Researcher: The target is an SMI1/KNR4 family protein from Vagococcus.

Target sequence: MNEWQIDSLASLDDNVSSFKEFIKSQSIYELDNYFILEYPRIERIFQLTLDQLHYADTLPKDFLLANDAQVVAMTIDGDFIVANDFHTWVIERSFYIEDIECFILPINKWWIAYFNQTLSSSILSL

Starting minibinder sequence: MSVVELARVEAILRRIMSSEDYAALRERSRELARRVRGGGIEAVERMVRELSDAQREELIRRLQ

Here is the predicted structure of the unmutated complex.
């Protein structure tokens, strides 16, 4: 938790790769007994979920590629945090496309908002 | 239930439940998830247990 201090996050470039490299360098695998950040594992779970869903009202299979986005976290409820260099999405565990929450924030700023308790979501337990 | 299985179950429930019943499930699941971390999964698992026999048979058929 304290390894994630807001000053450290604010000093990162706004891109997703810088954030994920920081998380790996700090050996952070989870946060607040809620978020899971084990990247090979959660990326695999995300892709497997996409591969199993065959409905037009769920997340498109090309969502990550189309948005130049990466999986950043999963919650213990199975919700996903996904980001590119400019936006952060919260994808509810059923992948229902109408429930996706989009924030115009790069991932480092999204986490700063989480720590400052200024983030609002109808999906996450904040 | 695994995260992958849960996603499949919820997608099927949206198809087999009335839109009113599904909207109520989603609202209850989100309310519980906001109160208790992990509560959203519990709400869905409870709903599966409360399905009618016909709905449960249909869910099982679609999961295959």
């Amino acid at each position: 938790m304290n390894e994630w201090q807001i000053d450290s996050l604010a000093s990162l470039d706004d891109n997703v790769s810088s954030f994920k490299e920081f998380i790996k360098s700090q050996s952070i695998y989870e946060l607040d007994n809620y978020f899971i950040l084990e990247y090979p594992r959660i990326e695999r779970i995300f892709q497997l979920t996409l591969d199993q869903l065959h409905y037009a009202d769920t997340l498109p299979k090309d969502f990550l590629l189309a948005n130049d986005a990466q999986v950043v976290a999963m919650t213990i409820d199975g919700d996903f945090i996904v980001a590119n260099d400019f936006h952060t999405w919260v994808i509810e565990r059923s992948f229902y496309i109408e429930d996706i929450e989009c924030f115009i924030l790069p991932i480092n700023k999204w986490w700063i908002a989480y720590f400052n308790q200024t983030l609002s979501s109808s999906i996450l337990s904040l | 239930m695994s995260v992958v299985e849960l996603a499949r179950v919820e997608a099927i429930l949206r198809r087999i439940m009335s839109s009113e019943d599904y909207a109520a499930l989603r609202e209850r699941s989100r309310e519980l998830a906001r109160r208790v971390r992990g509560g959203g999964i519990e709400a869905v698992e409870r709903m599966v247990r409360e399905l009618s026999d016909a709905q449960r048979e249909e869910l099982i058929r679609r999961l295959q």

Modeller: Every structure and binding outcome here is computed, with no experimental measurement behind it.

Researcher: What happens in the first trial, with A54E in the binder?

Modeller: Predicted affinity is essentially unchanged, so the starting design remains the incumbent, the best so far. Position 54, in the binder's fourth helix, makes no lasting contact with the target as either alanine or glutamate. The new charge seems to have nothing there to attract or repel.

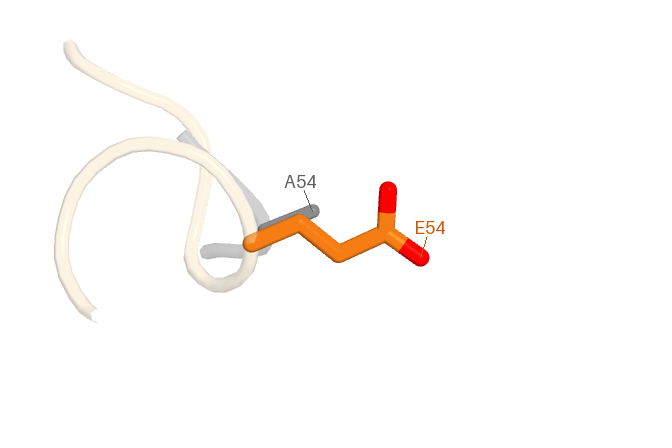
Binder substitution A54E, with no target residue near enough to draw; close-ups show the old side chain in gray, the new in orange and target residues in blue. These views use one predicted model apiece and draw its polar contacts as dashes; only those that persist from model to model count as bonds in the text.

Researcher: What about Y22D, in the second helix?

Modeller: The modelled interaction gets much weaker. The tyrosine only grazes target S94, yet with aspartate the binder cannot be placed reliably. So faint a contact hardly explains the loss. The ring may help support the binder's own fold.

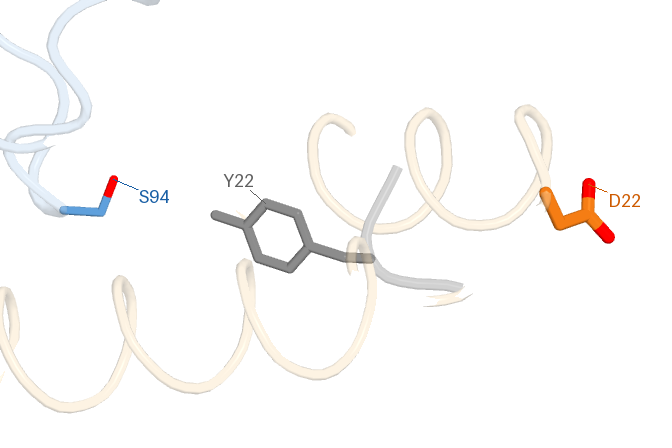
Binder substitution Y22D, with target S94.

Researcher: And I41Y, in the third helix?

Modeller: Predicted affinity holds about level, and the incumbent stays. Both isoleucine and tyrosine rest against target D77 and hydrogen-bond to it through the binder's backbone. That bond needs no particular side chain, which may be why the larger ring is tolerated without benefit.

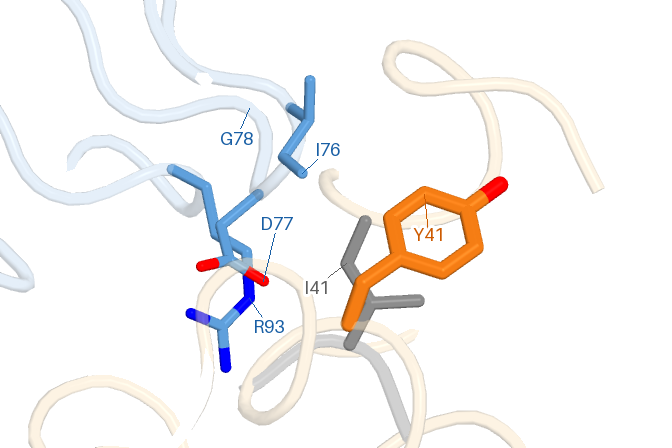
Binder substitution I41Y, with target I76, D77, G78 and R93.

Researcher: How does Y22T fare?

Modeller: Predicted affinity decreases sharply. Again the light touch on target S94 gives way to an uncertain placement of the whole binder. Threonine is neutral, so aspartate's charge is unlikely to be the whole story. Both replacements remove a large aromatic ring, which suggests that its bulk or shape matters.

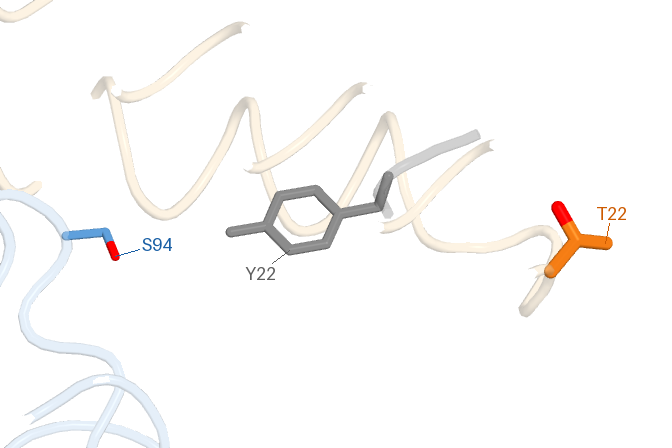
Binder substitution Y22T, with target S94.

Researcher: What does M47A do?

Modeller: The modelled interaction gets stronger, and this variant becomes the incumbent. Position 47, in the third helix, has no persistent target contact before or after, but the first helix's contacts rearrange. Binder V4 moves from target Q52 to I45, binder A11 gains Q52, and binder R14 gains Y55, while binder V3 loses I45 and G78. Removing the methionine may let the helices settle differently, an indirect effect that the contacts cannot establish.

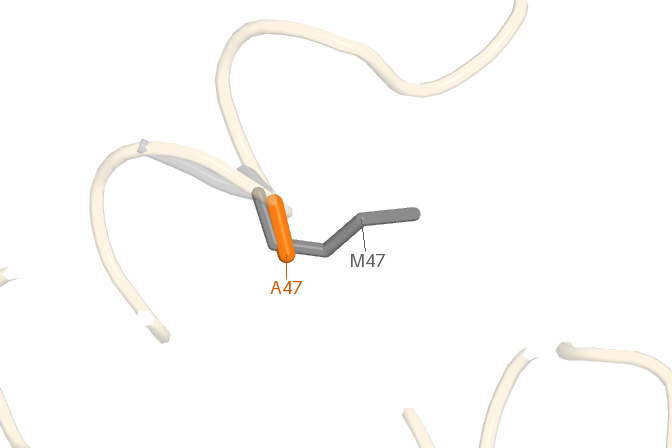
Binder substitution M47A, with no target residue near enough to draw.

Researcher: With M47A carried forward, what comes of L6V?

Modeller: There is no appreciable change in predicted affinity, so leucine stays. In the first helix, L6 lies against target R93, whereas the shorter valine only brushes it. A smaller nonpolar side chain apparently serves about as well.

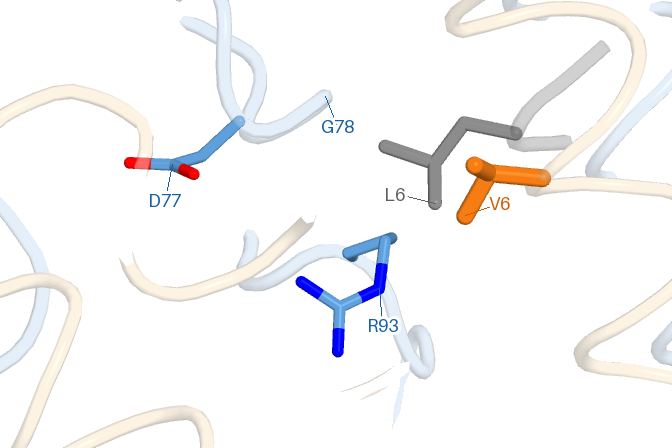
Binder substitution L6V, with target D77, G78 and R93.

Researcher: And V3L, near the start of that helix?

Modeller: Predicted affinity decreases. Valine sits against target M74 and I76, while leucine keeps M74 and trades I76 for G78. The contacts that M47A brought to binder V4, A11 and R14 disappear, and binder E10 comes close to the like charge of target E92. The longer side chain may be nudging the helix out of position.

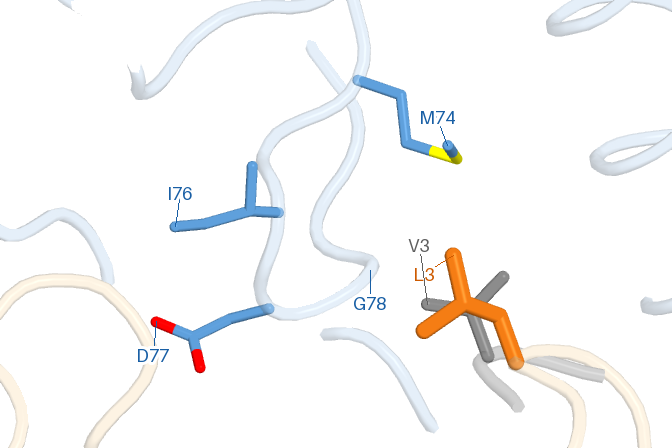
Binder substitution V3L, with target M74, I76, D77 and G78.

Researcher: What is the result of R30Y?

Modeller: It makes the modelled interaction far weaker. From the second helix, R30 forms a salt bridge with target D99. Tyrosine still lies against D99, hydrogen-bonds to it and also reaches target I123, but it carries no positive charge. Binder R26 loses its hydrogen bond to target S94 too. I infer that the charge pairing is worth more here than the ring's added contact.

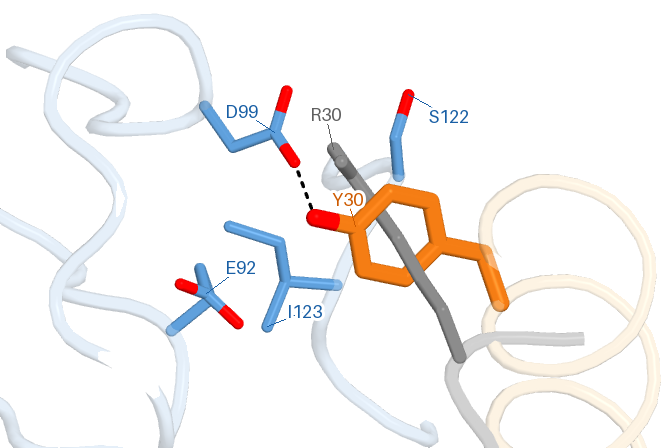
Binder substitution R30Y, with target E92, D99, S122 and I123.

Researcher: How about E10D, in the first helix?

Modeller: A large decrease in predicted affinity follows. Glutamate forms a salt bridge with target R93. Aspartate keeps that bridge and touches target S94, but also sits near the negative charge of target E92. Binder V4, A11 and R14 again lose the contacts gained with M47A. Being one carbon shorter, aspartate may reach R93 only at the cost of repulsion and a less favorable helix position. It is also a poorer helix former.

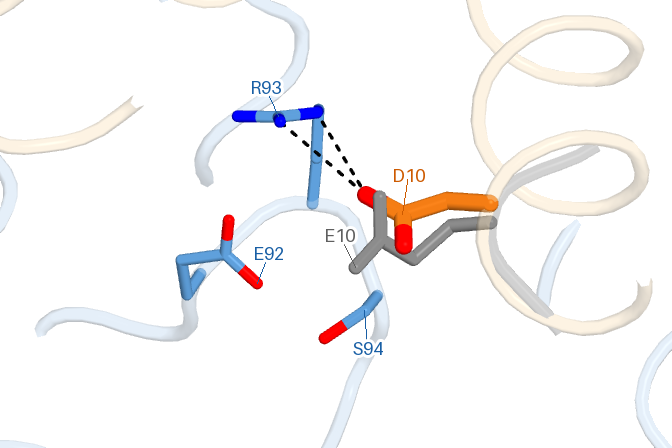
Binder substitution E10D, with target E92, R93 and S94.

Researcher: What does the prediction say for G40D?

Modeller: The modelled interaction gets much weaker. G40, at the start of the third helix, makes a backbone hydrogen bond to target D77. Aspartate loses that bond and, although it gains a salt bridge and a backbone hydrogen bond with target R93, brings its charge close to target D77 and D79. The same first-helix contacts drop away. Crowding and repulsion in this acidic patch probably outweigh the new bridge.

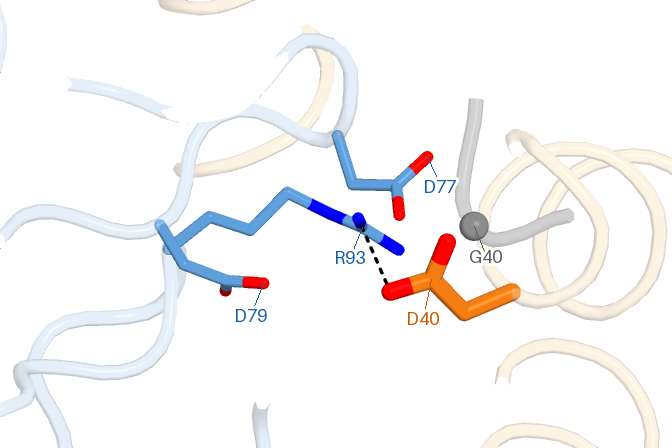
Binder substitution G40D, with target D77, D79 and R93.

Researcher: And R26Y, in the second helix?

Modeller: Predicted affinity decreases here. The arginine lies along target S94 and Y96, hydrogen-bonds to S94 and forms a salt bridge with target D99. Tyrosine keeps Y96, touches target E92 and hydrogen-bonds to D99, but gives up the bridge and the bond to S94. As at binder position 30, a neutral hydrogen bond seems an incomplete replacement for a positive charge beside D99.

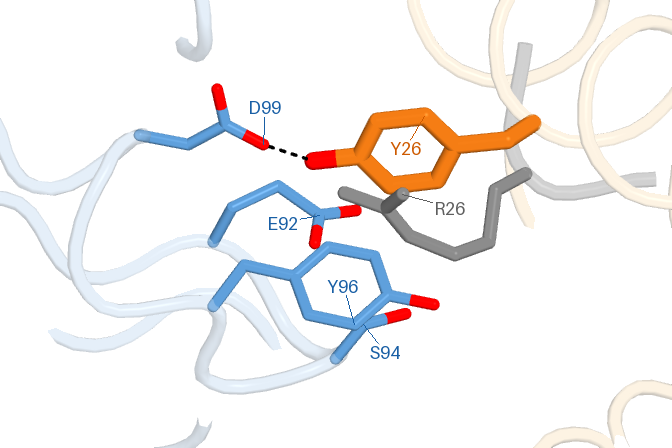
Binder substitution R26Y, with target E92, S94, Y96 and D99.

Researcher: What happens with L6N?

Modeller: The modelled interaction becomes far weaker. Leucine rests against target R93, but asparagine leaves the binder without a dependable placement, so its contacts are unknown. Since valine is tolerated, the likely requirement is nonpolar character, whether for meeting the hydrocarbon stretch of R93 or for holding the binder's helices together.

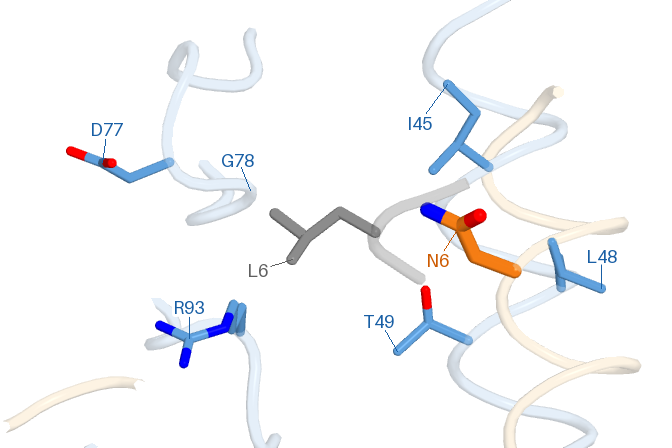
Binder substitution L6N, with target I45, L48, T49, D77, G78 and R93.

Researcher: What about R14E, further along the first helix?

Modeller: Predicted affinity decreases steeply. R14 lies against target Y55 and Y96 and forms a salt bridge with target D57. With glutamate, no trustworthy arrangement of the complex emerges. Reversing the charge would plausibly turn attraction to D57 into repulsion.

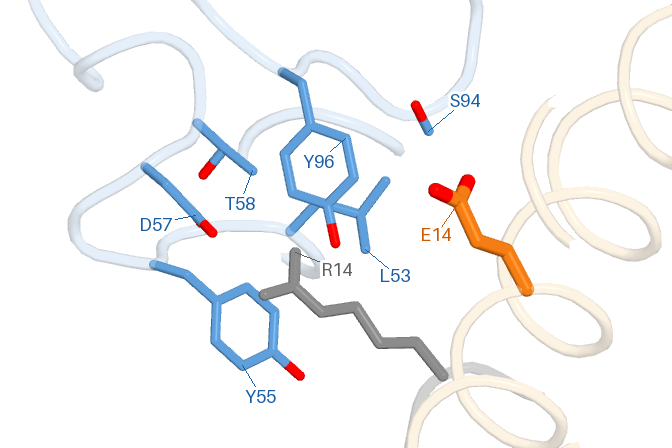
Binder substitution R14E, with target L53, Y55, D57, T58, S94 and Y96.

Researcher: And R14G at the same position?

Modeller: The modelled interaction gets weaker, though less so than with glutamate. Glycine gives up the salt bridge and the tyrosine contacts, and only skims target H54. Together, these variants suggest that removing arginine is costly and that putting an acid near target D57 adds a further penalty.

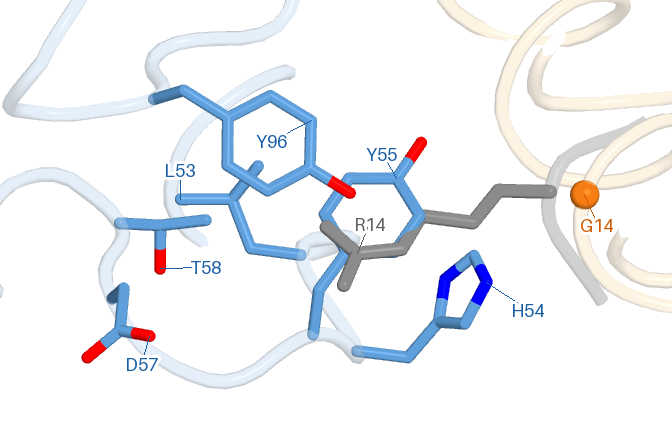
Binder substitution R14G, with target L53, H54, Y55, D57, T58 and Y96.

Researcher: How does G38Q turn out?

Modeller: It brings a large decrease in predicted affinity. G38, in the loop between the second and third helices, hydrogen-bonds through its backbone to target D77. Glutamine loses that bond and makes only slight contact with target I76 and D77. The binder shifts on the target, shedding the contacts gained with M47A. Glycine can adopt backbone angles that other residues find difficult, and this turn may need them.

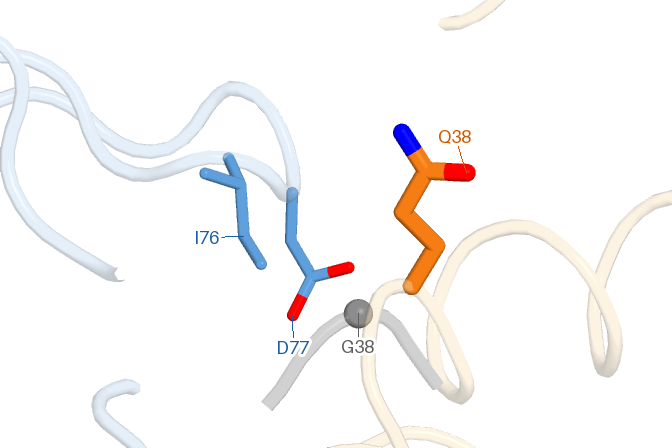
Binder substitution G38Q, with target I76 and D77.

Researcher: What does A7S do in the first helix?

Modeller: The modelled interaction gets much weaker. Alanine lightly touches target L48 and T49, while serine keeps only the touch on T49. Binder G39 also loses a backbone hydrogen bond to target D77. These small changes do not fully account for the outcome, though a hydroxyl may be poorly suited to the nonpolar surface of L48.

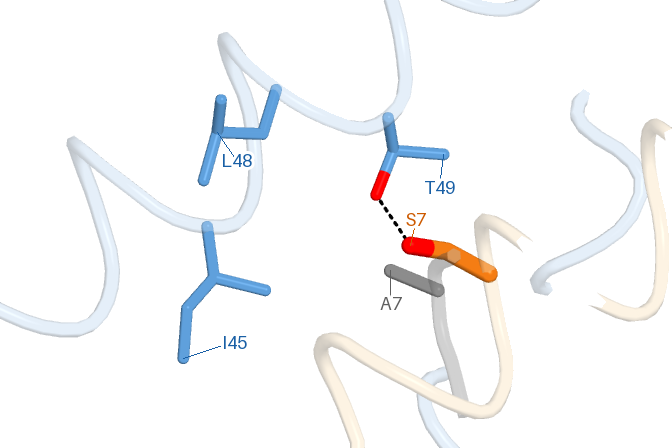
Binder substitution A7S, with target I45, L48 and T49.

Researcher: And V3A?

Modeller: Predicted affinity increases greatly, making M47A/V3A the incumbent. Alanine keeps valine's contact with target M74 and gives up I76. Elsewhere, binder E10 now lies against target R93 as well as pairing with its charge, while binder R37 eases away from target S125. Given the decrease with leucine, a small side chain may let this end of the helix sit more comfortably. Alanine also favors a helix more than valine does.

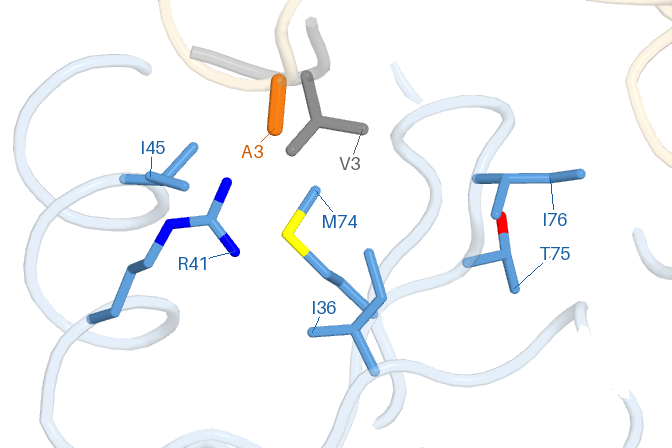
Binder substitution V3A, with target I36, R41, I45, M74, T75 and I76.

Researcher: From that incumbent, what does A3Q give?

Modeller: It gives a much weaker modelled interaction. Glutamine leaves target M74 for I45 and G78, and hydrogen-bonds to the G78 backbone. Despite that new bond, binder E10 loses its close fit against target R93, and binder A11 and R26 no longer rest against target L53 and S94, respectively. As with leucine, extra length seems to disturb the fit further along the interface.

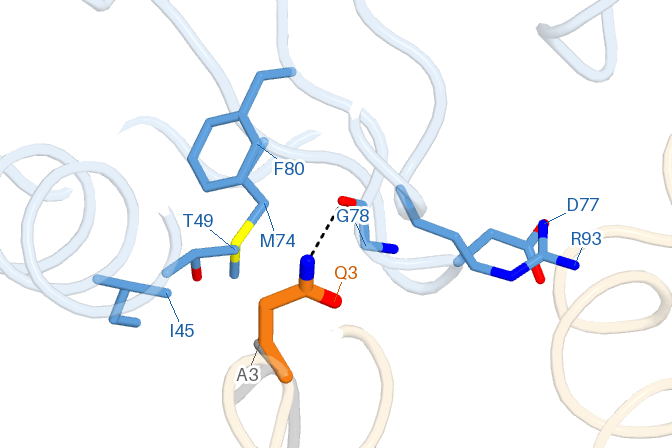
Binder substitution A3Q, with target I45, T49, M74, D77, G78, F80 and R93.

Researcher: Which design is best overall?

Modeller: It is the one carrying V3A/M47A, with much higher predicted affinity than the start and a confidently modelled interface.

Final sequence: MSAVELARVEAILRRIMSSEDYAALRERSRELARRVRGGGIEAVERAVRELSDAQREELIRRLQ

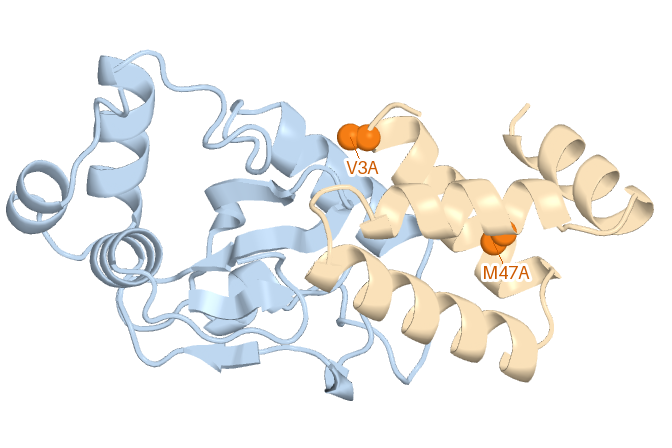
The final complex, with the target in pale blue, the binder in pale orange and the side chains changed by V3A/M47A as orange spheres.

Researcher: So what does this target want from a binder?

Modeller: The predictions favor well-placed charges: arginine at binder position 14 for target D57, Y55 and Y96, arginines at 26 and 30 for target D99, and glutamate at 10 for target R93. They favor glycine at binder positions 38 and 40, where the backbone bonds to target D77. Binder S29, A33, R34 and R37 add hydrogen bonds to target R93, S125, S122 and Y114, although no trial tests them.

Along the binder's first helix, the preference is for alanine at 3, facing target M74, alanine over serine at 7, and leucine or valine at 6. Tyrosine is favored at 22, where it rests against target Y96 in the final design, and alanine over methionine at 47, away from the target. Positions 41 and 54 tolerate the substitutions tried.

The predictions argue against acids near target D57, D77 or D79, a shortened acid at binder position 10, long side chains at 3, polar ones at 6 or 7, and trading the salt bridges with target D99 for neutral contacts.